Minibinder variants against a bacterial VapC toxin

The target is a bacterial type II toxin-antitoxin system VapC family toxin.

Target sequence: MARYLLDTHTLLWHLEESAELPIMVRELLLQPTNQVFISVASWWEMAIKLSIGKLNTRAPLAQLMQLADQGYFKSLAIEPSHLLQLAQLPFPANGHRDPFDRLLIAQAQAENLTLLSRDAKFDAYSVQRLS

Starting binder sequence: SEERRLLSKKYEYIIKKGIKTLQKGRREGDKETARRLKKALKQMLIDFYKLDPSWAPEIAEWKKIVYGN

This is the structural model for those sequences.
């Protein structure tokens, strides 16, 4: 039983049935015994981008959340331990400055989750990533 | 148990979605997608029966679709 955390793009690609979803990730999501988490930070990022017109989705956010629940994804709240981890997270030159991505990294570290993401910038941090 | 019931519902969901993708691949002549999905679905049906044999009737119907061409 492996434990994964989706980044925001991978979450959207899955929910919208995008061809951009990597084949390996698609196959991991087809394994019912894998635990796949969705962070509240990803929903927060999407809500902001929708409200300012920087994101277009096929369905309203509430429907996307319902699809994720129907798909048996686990919700990952933001816990104090995640914030403590984030406070210690360095700013490497080739890494992320985006606060949502940095929180995902901190959560993955604190919860020992493997990130499912195409973004190689995550490799600047002490996390496992698959794509 | 409740854990088994929830995992069984997850199997049902994933298998149904996988079958839809398999059937689409077959209709569109995407033989590689169909081959990969058929292999994965066959294993999932075996694993699901081991997890919860009470789903045998549904599994039997899904087998007809997956093992067909």
């Amino acid at each position: 039983m492996a434990r994964y955390l989706l980044d925001t793009h991978t979450l959207l690609w899955h929910l919208e049935e995008s061809a951009e979803l990597p084949i390996m990730v698609r196959e991991l999501l087809l394994q019912p015994t894998n635990q796949v988490f969705i962070s509240v930070a990803s929903w927060w990022e999407m809500a902001i981008k929708l409200s300012i017109g920087k994101l277009n989705t096929r369905a309203p956010l509430a429907q996307l959340m319902q699809l994720a629940d129907q798909g048996y994804f686990k919700s990952l709240a933001i816990e104090p331990s995640h914030l403590l981890q984030l406070a210690q997270l360095p700013f490497p030159a080739n890494g992320h400055r985006d606060p949502f991505d940095r929180l995902l990294i901190a959560q993955a570290q604190a919860e020992n989750l493997t990130l499912l993401s195409r973004d190689a910038k995550f490799d600047a941090y002490s996390v496992q990533r698959l794509s | 148990s409740e854990e088994r019931r929830l995992l069984s519902k997850k199997y049902e969901y994933i298998i149904k979605k996988g079958i839809k993708t398999l059937q689409k691949g077959r209709r569109e002549g995407d033989k590689e997608t169909a081959r990969r999905l058929k292999k994965a679905l066959k294993q999932m049906l075996i694993d699901f029966y081991k997890l919860d044999p009470s789903w045998a009737p549904e599994i039997a119907e899904w087998k007809k679709i997956v093992y067909g061409n």

Every structure here is a prediction, and all binding outcomes are inferred from those models, not measured.

1. Y13L replaces a tyrosine on binder helix 1 that rests against target Q70, G71 and Y72. The mutation is predicted to destabilize the complex severely relative to the starting design, which remains the current lead. The mutant cannot be placed reliably on the target. Leucine may be unable to cover this patch as a broad aromatic ring does.

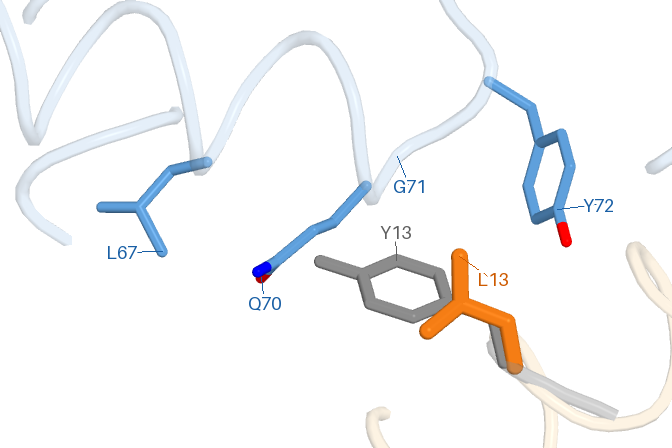
Y13L beside target L67, Q70, G71 and Y72, with the old side chain gray, the new one orange and target residues blue. These views use one predicted model apiece and draw its polar contacts as dashes; only those that persist from model to model count as bonds in the text.

2. L37F enlarges a helix 2 leucine that only grazes target L30. The calculation is essentially indifferent, and the mutation is not kept. The phenylalanine sits more fully against target L30, so there seems to be room for a ring, though that contact alone brings no clear benefit.

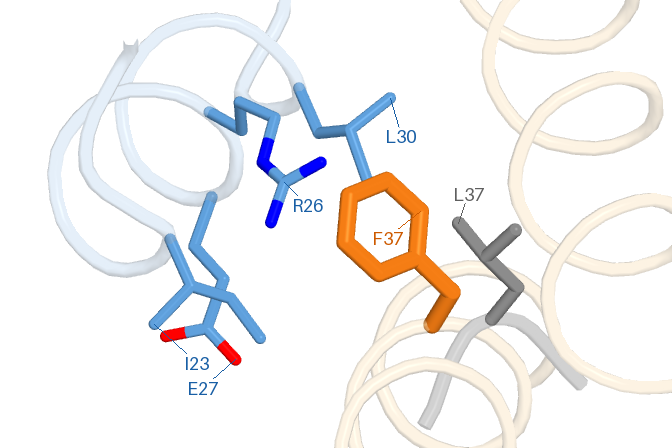
L37F with target I23, R26, E27 and L30.

3. K9V+K10A removes neighboring lysines from helix 1. Binder K9 brushes target Y72, while K10 lies against target P32 and Y72 and hydrogen-bonds to the backbone of P32 and N34. The pair is strongly disfavored by the calculation and is dropped. No dependable binding geometry emerges. Alanine cannot supply lysine's reach or side-chain hydrogen bonds, but either mutation could contribute.

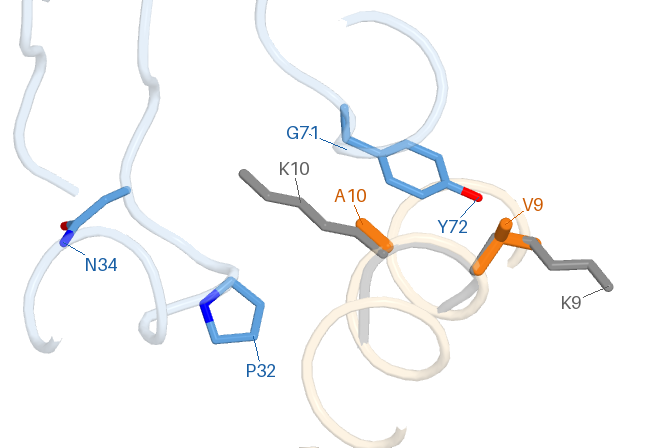
K9V+K10A laid onto the earlier design's pose, with target P32, N34, G71 and Y72.

4. K17N+R36N alters both contacting helices. Binder K17 forms a salt bridge with target E17, and binder R36 forms another with target E27 while touching I23. The mutant is predicted to impair binding and is set aside. Its placement is uncertain, but short, neutral asparagines would presumably forfeit the charge pairing with both glutamates.

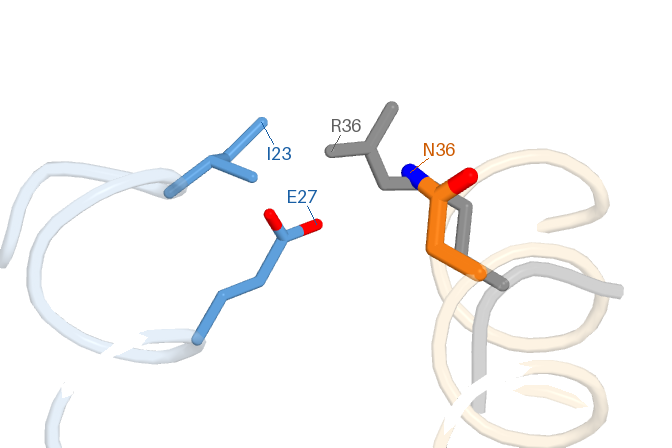
R36N with target I23 and E27.

5. Y13H+R36H puts histidine in place of the tyrosine on target Q70, G71 and Y72 and the arginine on target I23 and E27. The combination is predicted to be damaging, so the current lead stands. Without a trustworthy pose, the new contacts are unknown. A smaller ring at 13, a less reliable positive charge at 36, or both may be responsible.

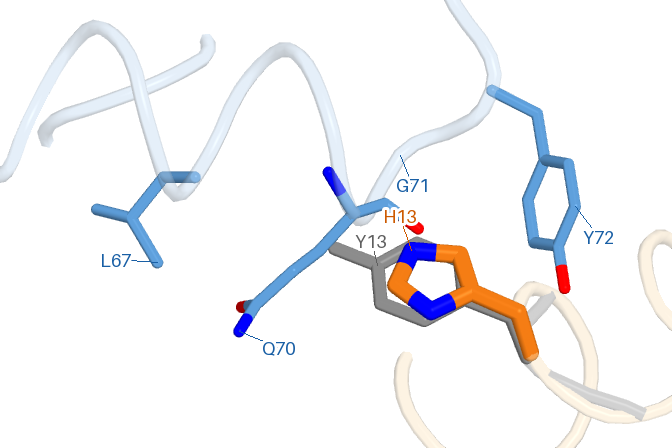
Y13H with target L67, Q70, G71 and Y72.

6. K10L+R36T exchanges the lysine that bonds to the target backbone at P32 and N34, along with the arginine paired with target E27. The calculation heavily disfavors this mutant, and it is discarded. The model settles on no credible arrangement. Two long, positive side chains are lost together, which plausibly removes polar anchors from both helices.

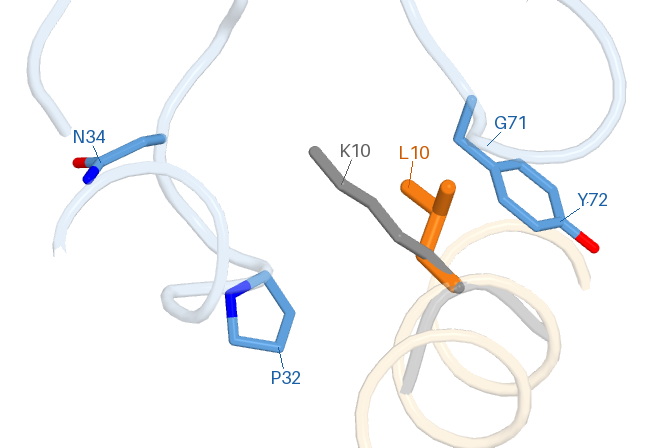
K10L laid onto the earlier design's pose, with target P32, N34, G71 and Y72.

7. K9V, now alone, changes the lysine that lightly touches target Y72. It is predicted to destabilize the complex, though less than K9V+K10A, and is not retained. The pose is unreliable, and so marginal an original contact does not explain the loss. Valine's modest tendency to form helices is one possible cause.

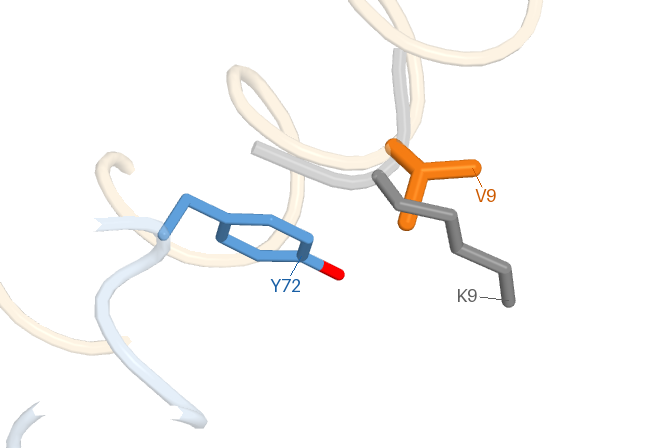
K9V with target Y72.

8. I14A trims a helix 1 isoleucine that presses on target L30 and P32. This is predicted to improve binding greatly, and the mutant becomes the current lead. Alanine still touches both residues, although binder K10 loses its hydrogen bond to the target N34 backbone. The branched isoleucine was probably too bulky here, and a methyl group may let the helix seat more comfortably.

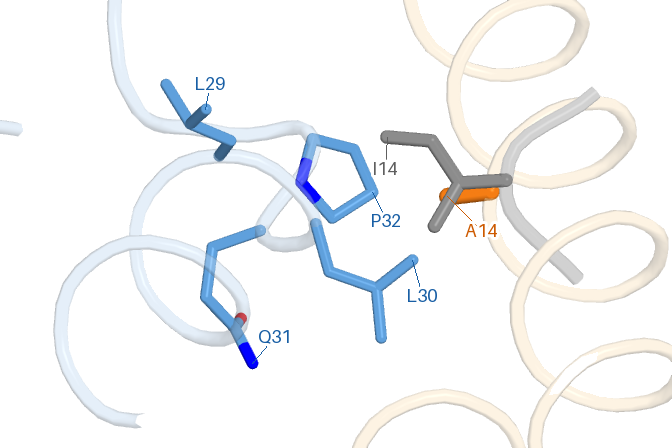
I14A with target L29, L30, Q31 and P32.

9. R36H replaces the arginine that contacts target I23 and forms a salt bridge with E27. With I14A present, it is predicted to be tolerated without gain, so arginine stays. Histidine keeps the contact with target I23 and hydrogen-bonds to E27, apparently an adequate substitute. This points toward Y13H as the liability in mutant 5, although the backgrounds differ.

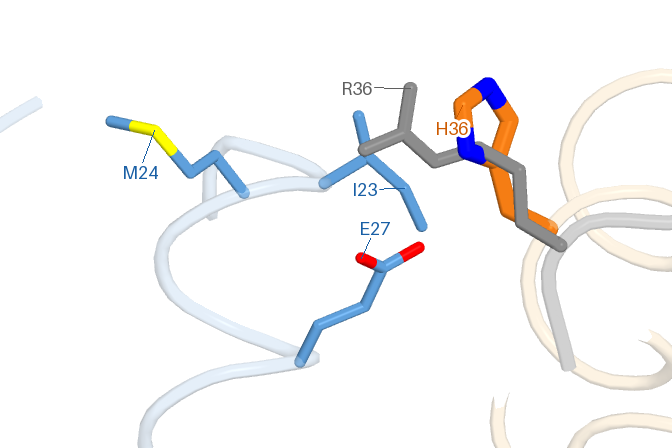
R36H with target I23, M24 and E27.

10. L37F+A40M adds bulk to helix 2, where L37 skims target L30 and A40 has no persistent partner. The pair is predicted to stabilize the complex and is carried forward. Binder F37 now spreads over target I23, R26, E27 and L30, and binder M40 reaches target E27. Binder K17 also gains contact with target L30. Fuller burial of this target helix is the likely benefit. L37F alone was neutral before I14A, so the gain may come from methionine or from the mutations acting together.

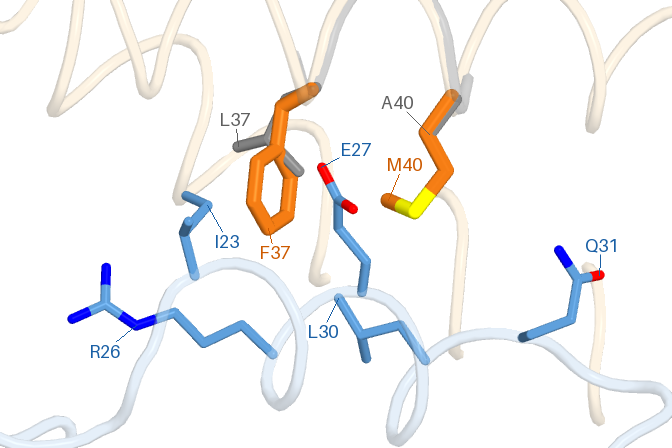
L37F+A40M with target I23, R26, E27, L30 and Q31.

11. M44H+P57D changes a helix 2 methionine lying on target L30, Q31 and P32, and a helix 3 proline with no lasting target contact. Favored by the calculation, this mutant takes over as the current lead. Binder H44 hydrogen-bonds to the target L30 backbone and still touches Q31 and P32, while binder D57 stays off the interface. Elsewhere, binder Y13 gains a hydrogen bond to target H14 and contact with L30, and binder K20 forms a salt bridge with target E17. The backbone bond is a plausible cause, but replacing proline could also alter helix 3, and the two effects are not separated.

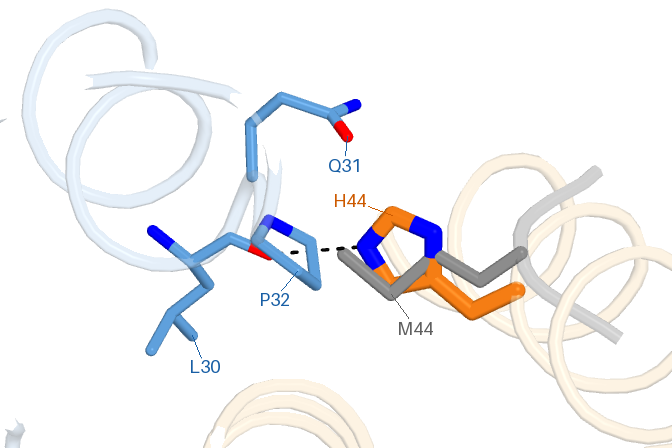
M44H with target L30, Q31 and P32.

12. G25A+K63E modifies binder helices 1 and 3 at positions that do not regularly meet the target. Predicted binding is about the same, and neither mutation is adopted. The new side chains also stay clear of the target, which probably explains the result. Binder F37 loses contact with target E27 at no evident cost.

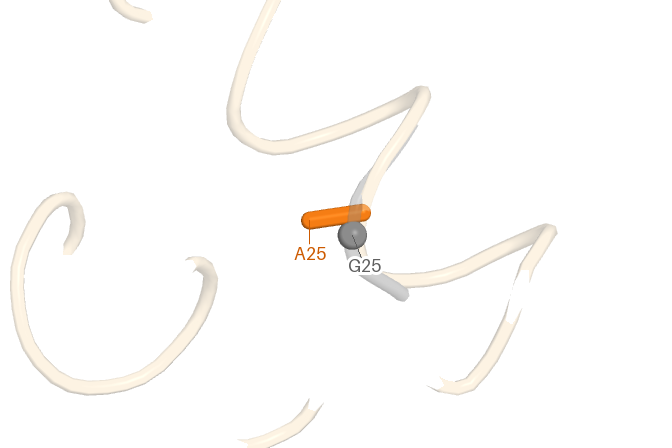
G25A, with no target residue near enough to be drawn.

13. Y13F+M40Y removes the hydroxyl from binder Y13, which bonds to target H14 and touches L30, Q70, G71 and Y72, and enlarges binder M40, which rests on target E27 and L30. The mutant is predicted to be highly damaging and is rejected. F13 retains only target Q70, G71 and Y72. Y40 keeps methionine's contacts and adds hydrogen bonds to the target backbone at E27, L30 and Q31, yet binder K20 and H44 lose target E17 and Q31, respectively. The missing hydroxyl, crowding at 40, or both may outweigh the added bonds.

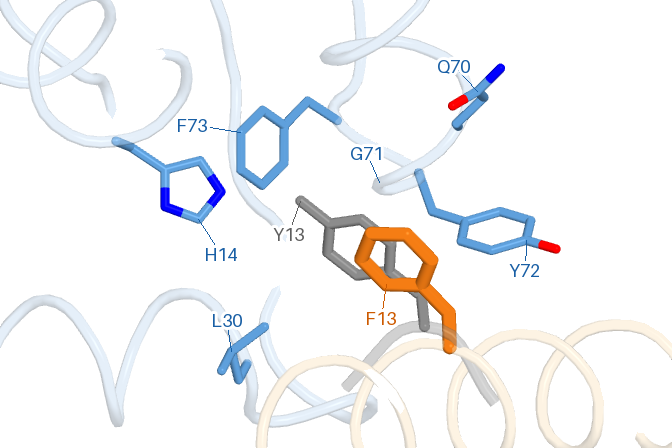
Y13F with target H14, L30, Q70, G71, Y72 and F73.

14. K10V+F37M swaps out the lysine lying along target P32 and Y72 and the ring covering target I23, R26, E27 and L30. Binding is predicted to be badly impaired, leaving the current lead in place. Valine keeps both partners, but methionine reaches only target I23. Binder Y13 also loses target L30, and binder T33 loses target I23. Thinner coverage of the target helix is a likely cause, though valine may share the blame.

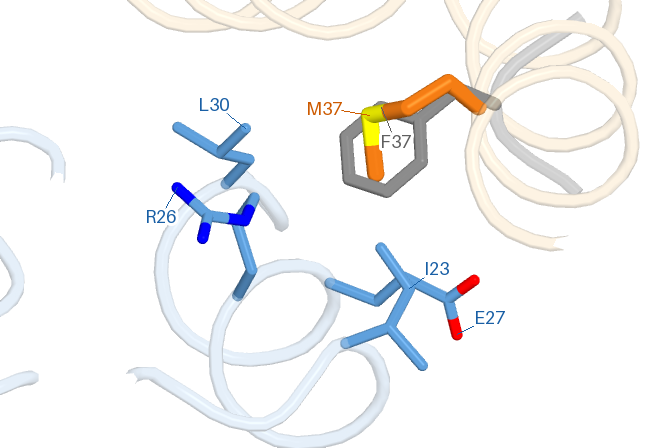
F37M with target I23, R26, E27 and L30.

15. H44E substitutes glutamate for the histidine that bonds to the target L30 backbone and touches Q31 and P32. The calculation disfavors it, and histidine is retained. Glutamate contacts only target P32, and binder K20 loses its salt bridge, although binder K10 regains backbone bonds to target P32 and N34. A charged carboxylate cannot donate a hydrogen bond to a backbone carbonyl, which may account for the loss.

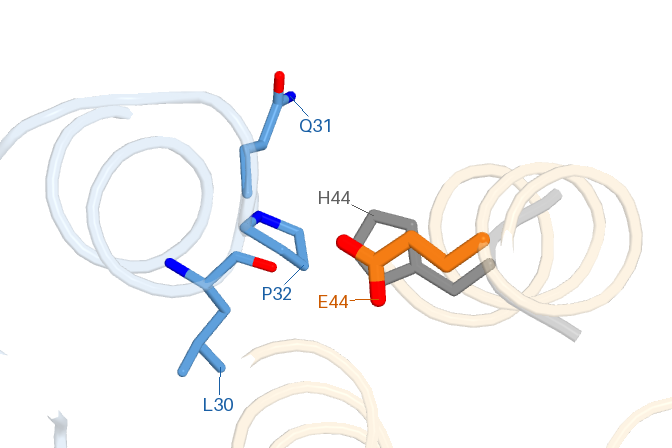
H44E with target L30, Q31 and P32.

16. L7Y+K10F introduces aromatic rings on helix 1, where L7 touches target P32 and K10 touches target P32 and Y72. This is predicted to destabilize the complex sharply and is not kept. Y7 stays on target P32, F10 extends its contacts to target L30 and Q31, and binder K17 meets target H14. However, binder A14 and H44 both lose target P32, and binder Y13 loses target L30. The rings may wedge the rest of the interface away.

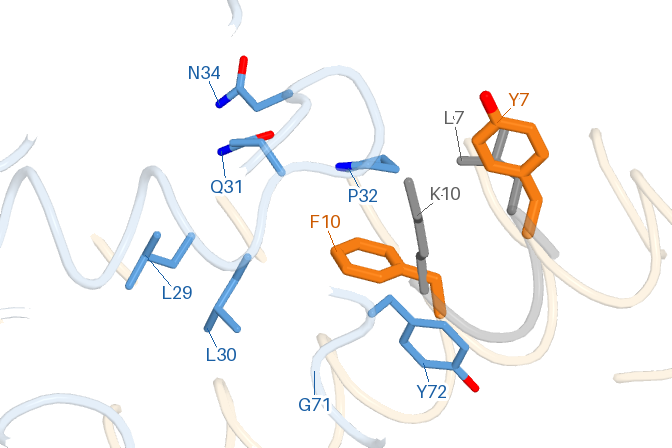
L7Y+K10F with target L29, L30, Q31, P32, N34, G71 and Y72.

17. K20H replaces the helix 1 lysine that joins binder K17 in pairing with target E17. The mutation is predicted to be tolerated, with no real change, and the current lead holds. Histidine hydrogen-bonds to the same glutamate, suggesting that a polar partner can stand in for this salt bridge.

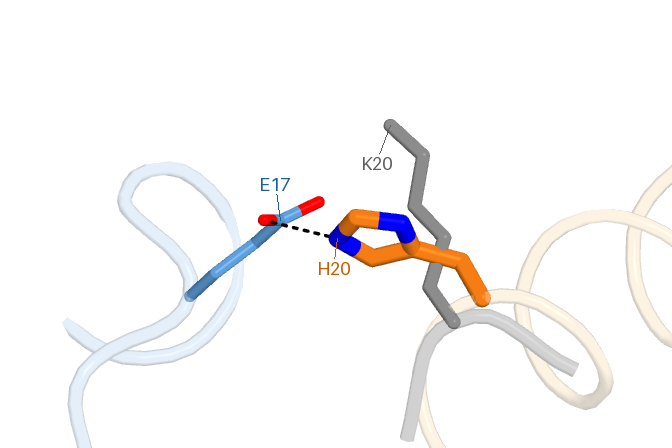
K20H with target E17.

The best design overall is mutant 11, which carries I14A+L37F+A40M+M44H+P57D. It is predicted to bind far better than the starting design, and its interface is modelled with confidence.

Final binder sequence: SEERRLLSKKYEYAIKKGIKTLQKGRREGDKETARRFKKMLKQHLIDFYKLDPSWADEIAEWKKIVYGN

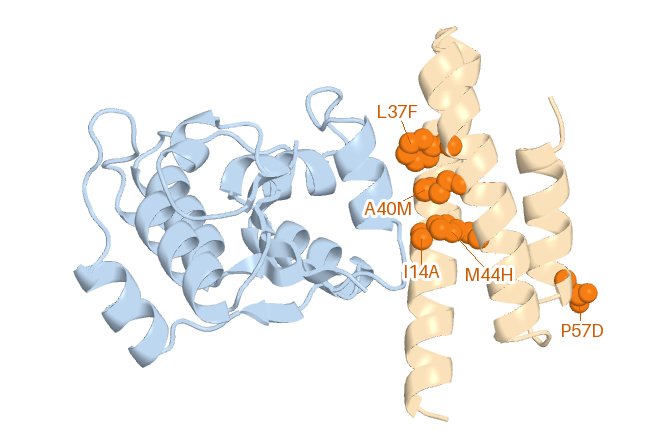
The whole final complex, with the target pale blue, the binder pale orange and side chains that differ from the start as orange spheres.

The predictions favor two binder helices fitted closely around target L30 and P32. On helix 1, the clearest preference is a small side chain at 14, alongside a tyrosine at 13 that covers target Q70, G71 and Y72 and bonds to H14. On helix 2, they favor F37 together with a flexible M40 over the target surface from I23 to L30, and a hydrogen-bond donor such as histidine at 44 for the target L30 backbone. Positive side chains at binder 17, 20 and 36 complement target E17 and E27, with histidine tolerated at either 20 or 36.

The calculation disfavors valine at binder 9, leucine at 13 and glutamate at 44. Every mutant replacing binder K10 is strongly disfavored, although each carries a second mutation. Paired asparagines at 17 and 36, paired aromatics at 7 and 10, and Y13F+M40Y are also predicted to be damaging. The last two suggest that new contacts are worth little when they displace existing ones.